Engineer: The target is a DUF4326 domain-containing protein from Alphaproteobacteria: MMPQRIQLKRTKGWRLPADAVKVDRSTRWGNPWRVGEPDITDAAEAVRRFAHAVEGFMSNGSYCRPVAHPDSHIGRIISGIGDLRGKDLACWCPLDQPCHADVLLRLANRGDERDG

The starting binder is a nanobody: ELQLVESGGGLVQAGGSLTVSCAASGDISGINNMGWSRQAPGKERELVAEISSGGSTAYADTVKGRFTISRDNAKNTLYLQMNSLKPEDTAMYYCAAMQMIREYQFERHWGQGTQVTVSG

Predicted starting complex, target first:
């Protein structure tokens, strides 16, 4: 079964499934870029900024892994990403909208080395 | 506290080049991504270029191939080299940095801006 995004809910009685991890802004996995900043007008832009920080991009035909200070928020995400492998990730974003959880799902479940 | 100070703006003719700089000082701990955004009169502020702490870059489509962002981490200085300038590049250019203040707590810092005016 492929891990998926889950939308968190505030309705009475709703619980996070036992095998899912919250990745919203209150957690170590949160996206520090948010809509409402002067230069971030929509969710896609906020997610693009997050992806740039945690993922490498193809640049001039070469894949570049990001390098971040290990004690930074981004560094902690990169170093801990193995803990998210195979788990559903929960955030408040509607499932039909961009969310940084999609970036985390992709990063955690890559076919490269997954030992940690 | 973290302070960002831009410099290097000015008046330049279309087709010309200009470099703007941003010096970070004060509490520089926890800085991650830095970038340049710009705001023309009556428009929303828009991202121009961003660079991660690891050196990965991203550019707005309107400036790709003409602008180059770089940072000197030893000097805590961010640069934007602007070539082939057009009148539509006229704007106030702002330096921005993302800083982690506490666990899961982030603050975006902005400089006061430096004006770039492209004539012709």
């Amino acid at each position: 079964m492929m891990p998926q995004r889950i939308q968190l809910k505030r309705t009475k009685g709703w619980r996070l499934p036992a095998d899912a991890v919250k990745v919203d802004r209150s957690t170590r996995w949160g996206n520090p870029w948010r809509v409402g900043e002067p230069d971030i007008t929509d969710a896609a832009e906020a997610v693009r900024r997050f992806a740039h920080a945690v993922e490498g991009f193809m640049s001039n035909g070469s894949y570049c892994r990001p390098v971040a200070h290990p004690d930074s928020h981004i560094g902690r995400i990169i170093s801990g990403i193995g803990d998210l492998r195979g788990k559903d990730l929960a955030c408040w974003c509607p499932l039909d909208q961009p969310c940084h959880a999609d970036v985390l799902l992709r990063l955690a479940n890559r076919g490269d080395e997954r030992d940690g | 506290e973290l302070q960002l100070v831009e410099s290097g703006g000015g008046l330049v003719q279309a087709g010309g080049s200009l470099t703007v700089s941003c010096a970070a000082s004060g509490d520089i701990s926890g800085i991650n991504n830095m970038g340049w955004s710009r705001q023309a009169p009556g428009k929303e502020r828009e991202l121009v270029a961003e660079i991660s702490s690891g050196g990965s870059t991203a550019y707005a489509d309107t400036v790709k191939g003409r602008f180059t962002i770089s940072r000197d981490n030893a000097k805590n200085t961010l640069y934007l080299q602007m070539n082939s300038l057009k009148p539509e590049d006229t704007a106030m250019y702002y330096c921005a940095a993302m800083q982690m203040i506490r666990e899961y707590q982030f603050e975006r810092h902005w400089g006061q801006g430096t004006q770039v005016t492209v004539s012709g």

How does it sit?

Analyst: All structures and binding outcomes here are computed predictions, not measurements. Numbering runs sequentially along each chain, without an antibody scheme. CDR1 meets target Trp33 and Ile74, CDR2 gathers around the target's helical His52, and CDR3 spreads across its loops and onto His73. The framework covers target Pro38, Asp39 and Arg49.

Engineer: Binder Ser52 and Gly54 graze target His52 and Val67, respectively. Do lysine in place of Ser52 and phenylalanine in place of Gly54 compromise recognition?

Analyst: Yes, predicted recognition suffers badly, and no reliable pose emerges. Two bulky side chains may crowd CDR2, though their effects are inseparable here.

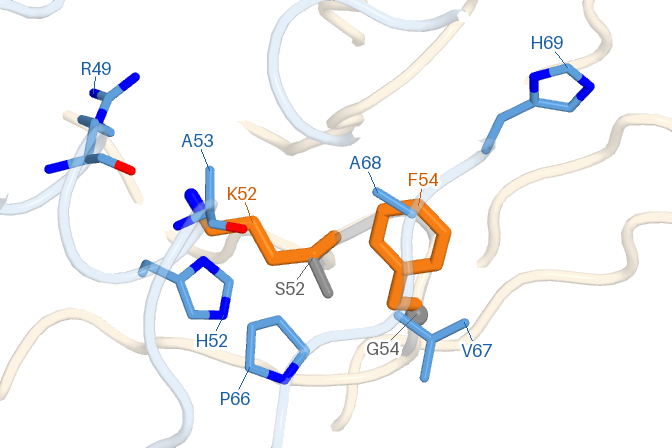
Binder Lys52 and Phe54 overlaid on the earlier pose near target His52 and Val67, with old side chains gray, new ones orange and target residues blue. The close-ups each come from a single predicted structure, whose polar contacts are dashed; the description keeps to bonds found in a majority of the models.

Engineer: In CDR3, Arg108 lies against target Glu37 and forms a salt bridge with Asp39, close to the like-charged Arg49. Is predicted binding better with tyrosine in its place?

Analyst: No, it is predicted to be far worse, with no dependable pose. A neutral ring cannot pair with Asp39's charge, which probably matters.

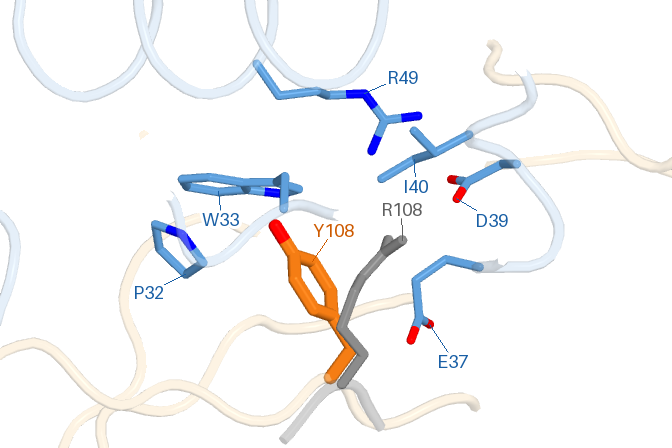
Binder Tyr108 overlaid on the earlier pose near target Glu37, Asp39 and Arg49.

Engineer: Binder Ser56 hydrogen-bonds through its backbone to target His52, while CDR3's Met100 touches target Ser72 and His73. Explain what glutamine in place of Ser56 and histidine in place of Met100 do.

Analyst: They greatly impair modelled binding. Without a trustworthy pose, the contacts cannot say why.

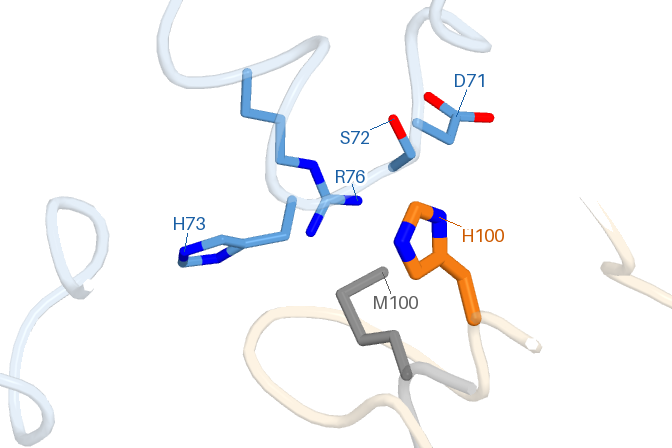
Histidine in place of binder Met100, near target Ser72 and His73.

Engineer: In CDR2, Ser56 and Ala58 both contact target His52. Do asparagine in place of Ser56 and serine in place of Ala58 leave computed affinity intact?

Analyst: No, predicted affinity drops steeply and the pose is uncertain. Either edit might disturb the fit around that histidine.

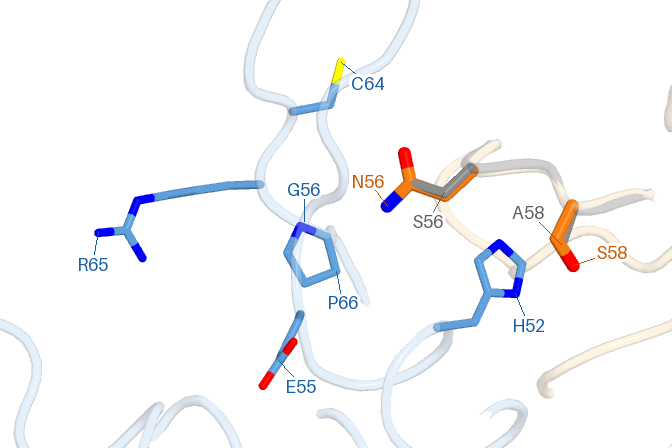
Binder Asn56 and Ser58 overlaid on the earlier pose near target His52 and Glu55.

Engineer: Take arginine in place of Ser56, beside target His52, and histidine in place of Arg108, beside target Asp39. Is the target held more firmly than by the working design?

Analyst: No, much less firmly in the prediction, with no settled pose. Mostly neutral histidine probably forfeits the salt bridge, but this step isolates neither edit.

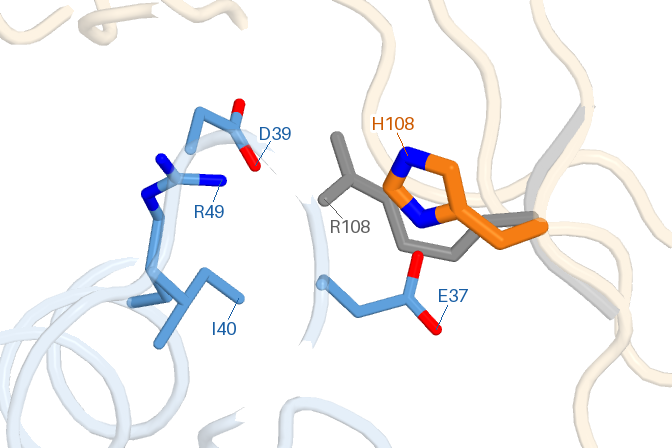
Binder His108 overlaid on the earlier pose near target Glu37 and Asp39.

Engineer: Is weaker binding predicted with lysine in place of Arg108, the partner of target Asp39?

Analyst: Yes, far weaker binding is predicted, and no clear pose results. Positive charge alone seems insufficient; arginine's reach and flat, hydrogen-bonding tip may be needed.

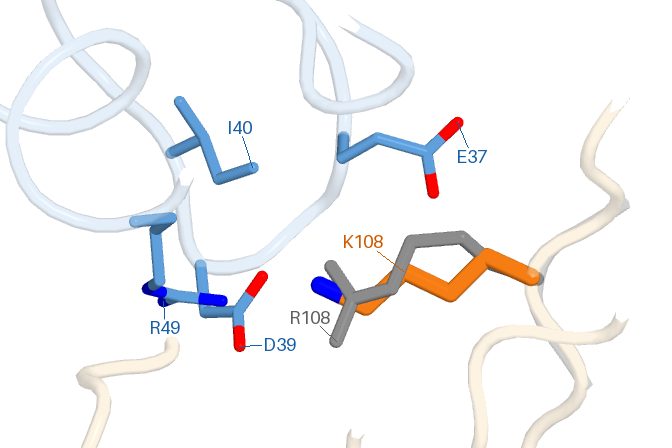
Binder Lys108 overlaid on the earlier pose near target Glu37 and Asp39.

Engineer: CDR3's Tyr104 rests on target Thr27 and Arg28. Does glutamine in its place compromise recognition?

Analyst: Yes, computed recognition deteriorates sharply, leaving the placement unresolved. Glutamine stays polar but lacks the broad ring that may suit this loop.

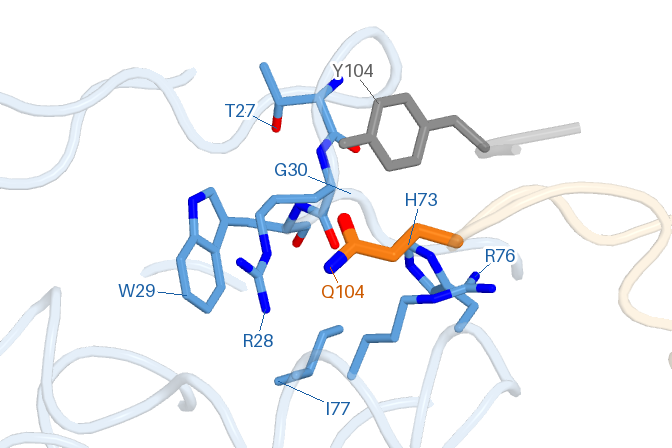
Binder Gln104 overlaid on the earlier pose near target Thr27 and Arg28.

Engineer: Against that same loop, is modelled binding better with leucine in place of Tyr104?

Analyst: No, predicted binding is much worse, again without a reliable pose. Neither polarity nor hydrophobicity alone appears to replace tyrosine.

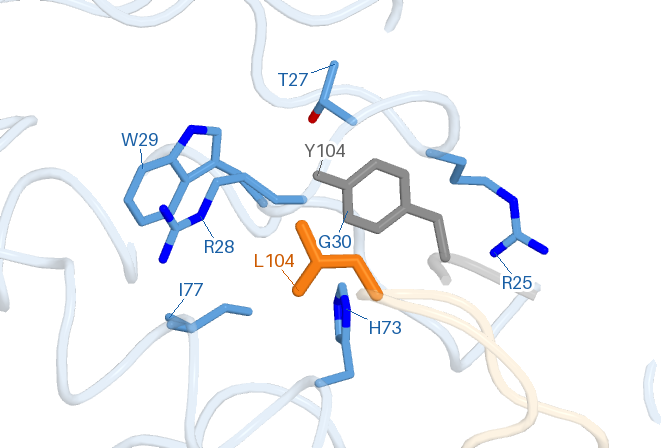
Binder Leu104 overlaid on the earlier pose near target Thr27 and Arg28.

Engineer: Binder Ala58 touches target His52. Explain what tyrosine in its place does.

Analyst: It enhances predicted binding, and this variant replaces the start as the working design. Tyr58 lies against both His52 and Arg48 of the target. Covering more of that helix plausibly outweighs the loss of binder Glu50's salt bridge to target Arg49.

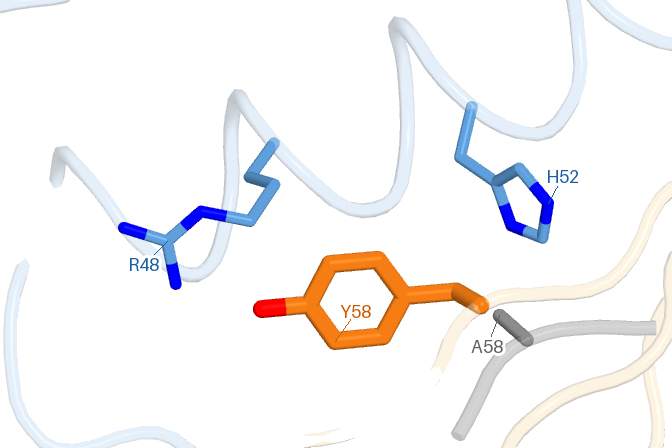
Tyrosine in place of binder Ala58, near target Arg48 and His52.

Engineer: Binder Ser56 now hydrogen-bonds to target His52 and touches Gly56, while binder Arg108 still pairs with target Asp39. Do alanine in place of Ser56 and lysine in place of Arg108 leave predicted affinity intact?

Analyst: No, expected affinity falls heavily, with no convincing pose. Lysine is already damaging alone, so alanine's share is unknown.

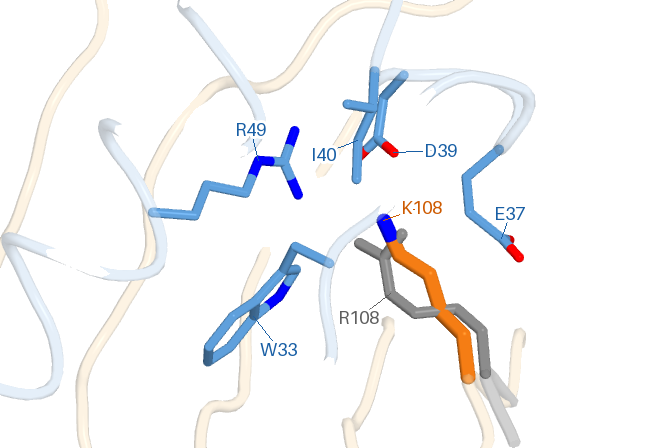
Binder Lys108 overlaid on the earlier pose near target Glu37, Asp39 and Arg49.

Engineer: CDR1's Asn32 only brushes target Ser72, His73 and Ile74. With leucine in its place, and arginine in place of Ser56 beside target His52, is the target held more firmly?

Analyst: Yes, more firmly as modelled, and both edits join the working design. Leu32 settles against target Pro32 and Trp33. Arg56 keeps the backbone hydrogen bond to target His52 and adds a salt bridge to Glu55. Hydrophobic packing, charge pairing or both could be responsible.

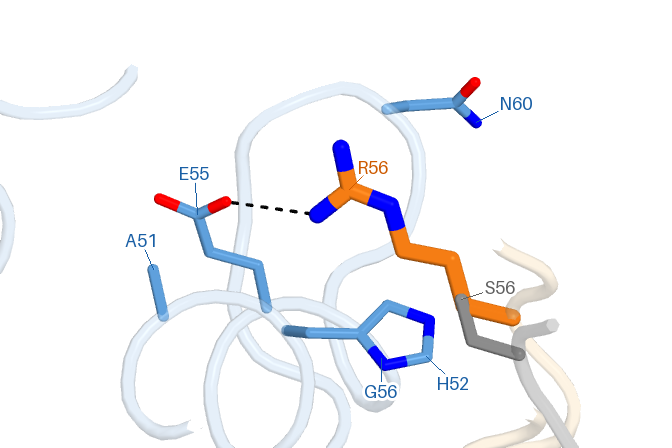
Arginine in place of binder Ser56, near target His52 and Glu55.

Engineer: Binder Asn33 contacts target Trp33 and Ala53 and hydrogen-bonds to Arg49's backbone; binder Ser52 touches target His52. Would a variant with histidine in place of Asn33 and asparagine in place of Ser52 be expected to bind less well?

Analyst: Yes, much weaker binding is predicted. Both new residues hydrogen-bond to target His52, but the Arg49 bond disappears, as do binder Leu32's contact with target Trp33 and binder Arg108's salt bridge to target Glu37. The larger side chains may displace their neighbours.

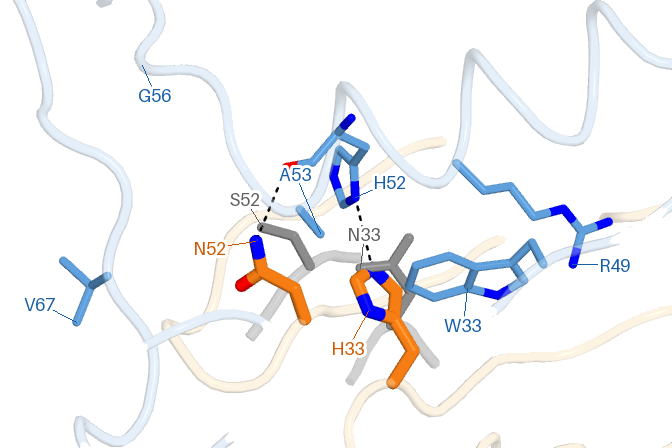
Binder His33 and Asn52 near target Trp33, Arg49 and His52.

Engineer: In the working design, Gly54 skims target Gly56 and Phe57, and Arg108 pairs with target Glu37 and Asp39. Do tryptophan in place of Gly54 and tyrosine in place of Arg108 compromise recognition?

Analyst: Yes, severely in the prediction, with no credible pose. Losing the salt bridges could suffice, so tryptophan's effect remains unclear.

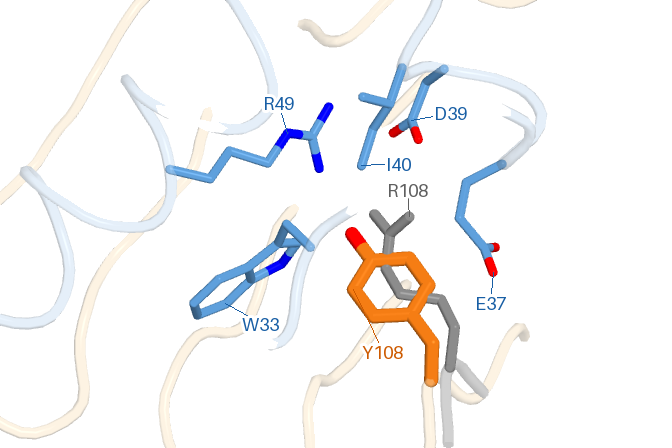
Binder Tyr108 overlaid on the earlier pose near target Glu37 and Asp39.

Engineer: Binder Ser52 and Arg56 both touch target His52, and Arg56 pairs with target Glu55. Is predicted binding better with glycine in place of Ser52 and asparagine in place of Arg56?

Analyst: No, computed binding is worse. Asn56 hydrogen-bonds to target His52, but Gly52 hardly reaches it. The Glu55 salt bridge goes, along with binder Asn33's bond to target Arg49, and these losses may outweigh the new bonds.

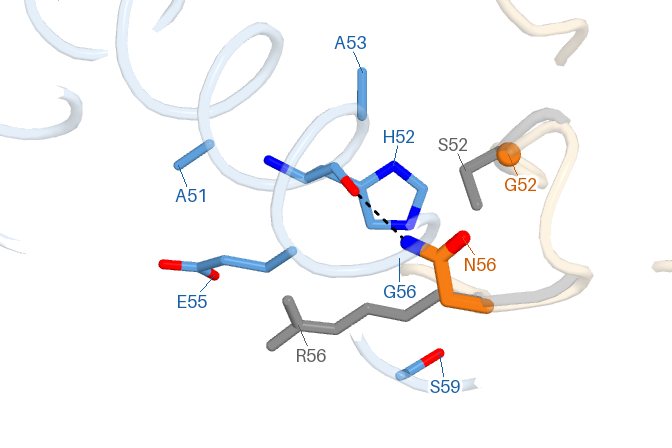
Binder Gly52 and Asn56 near target His52 and Glu55.

Engineer: Binder Asn33 touches target Trp33, Ala53 and Arg49, while binder Arg108 pairs with target Glu37 and Asp39. Explain what tyrosine in place of Asn33 and serine in place of Arg108 do.

Analyst: This step severely impairs predicted binding, and the pose is unresolved. Crowding at binder position 33 or the loss of arginine's salt bridges at 108 could explain it.

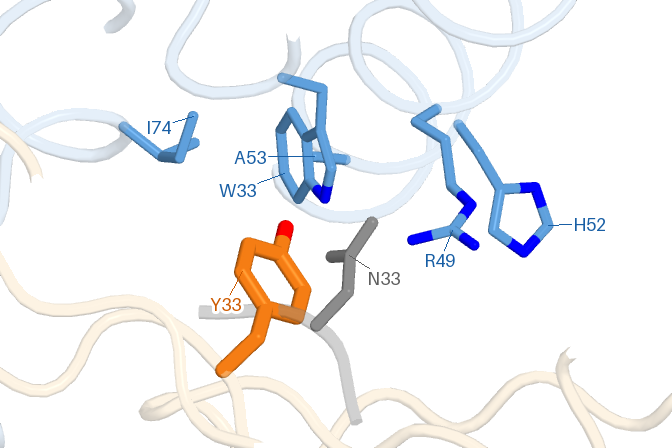
Binder Tyr33 near target Trp33, Arg49 and Ala53.

Engineer: CDR3's Met98 sits against target Pro32 and Trp33. Does leucine in its place leave modelled affinity intact?

Analyst: No, predicted affinity drops, so the working design retains Met98. Leu98 keeps both partners, but binder Leu32 loses target Trp33, and binder Asn33 loses target Arg49 and Ala53. Although binder Trp110 gains a hydrogen bond to target Glu37, leucine's branched side chain may fit poorly with this version of CDR1.

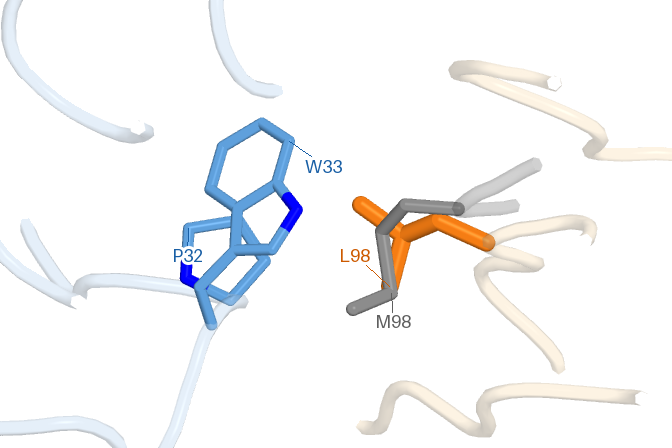
Leucine in place of binder Met98, near target Pro32 and Trp33.

Engineer: Binder Leu32 and Met98 both lean on target Pro32 and Trp33. With glutamate in place of Leu32 and leucine in place of Met98, is the target held more firmly than by the working design?

Analyst: Yes, the predicted hold is firmer, and both edits are kept. Leu98 stays on target Pro32 and Trp33, while Glu32 meets target Ser72 and His73, hydrogen-bonding to the latter's backbone. Since Leu98 alone does worse, glutamate makes the difference in this setting, perhaps by giving CDR1 a separate anchor.

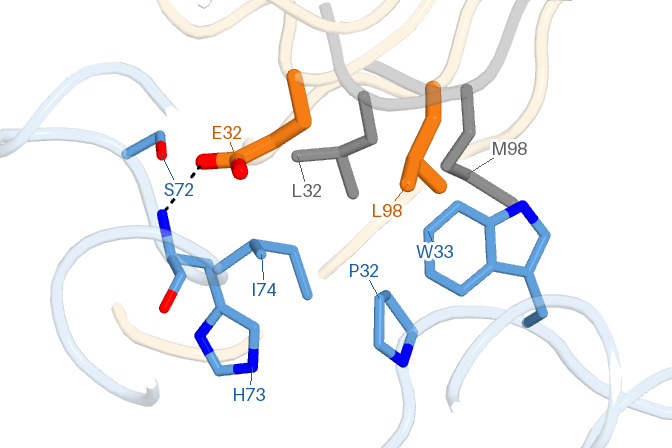
Binder Glu32 and Leu98 near target Pro32, Trp33, Ser72 and His73.

Engineer: Which design ranks highest overall?

Analyst: The one carrying Glu32, Arg56, Tyr58 and Leu98, predicted to bind far better than the start: ELQLVESGGGLVQAGGSLTVSCAASGDISGIENMGWSRQAPGKERELVAEISSGGRTYYADTVKGRFTISRDNAKNTLYLQMNSLKPEDTAMYYCAALQMIREYQFERHWGQGTQVTVSG

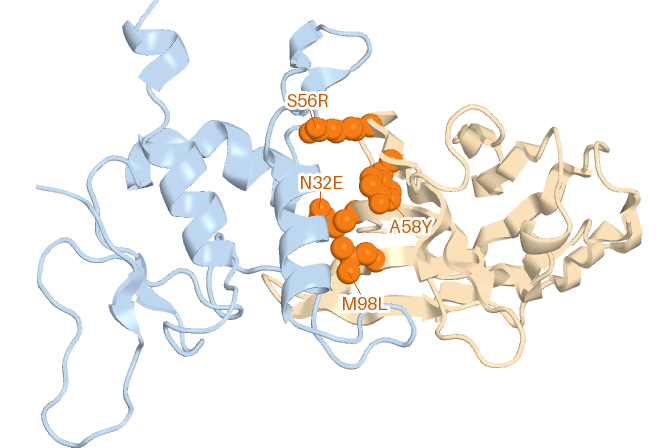
The final complex, with the target pale blue, the binder pale orange and side chains that differ from the start as orange spheres.

Engineer: What does this target want from a binder?

Analyst: The predictions favor arginine at binder position 108 facing target Asp39, tyrosine at 104 on target Thr27 and Arg28, and tyrosine at 58 across target Arg48 and His52. They favor binder Leu98 when Glu32 accompanies it. Binder Arg56, whose own contribution is never isolated, ends up hydrogen-bonded to the backbone of target His52 and Glu55, while framework Ser37, Arg45 and Trp110 hold the target's Asp39 loop. The predictions argue against replacing Arg108, even with lysine, or removing the ring at 104, and more tentatively against enlarging binder positions 33, 52 and 54, where the evidence comes only from paired edits.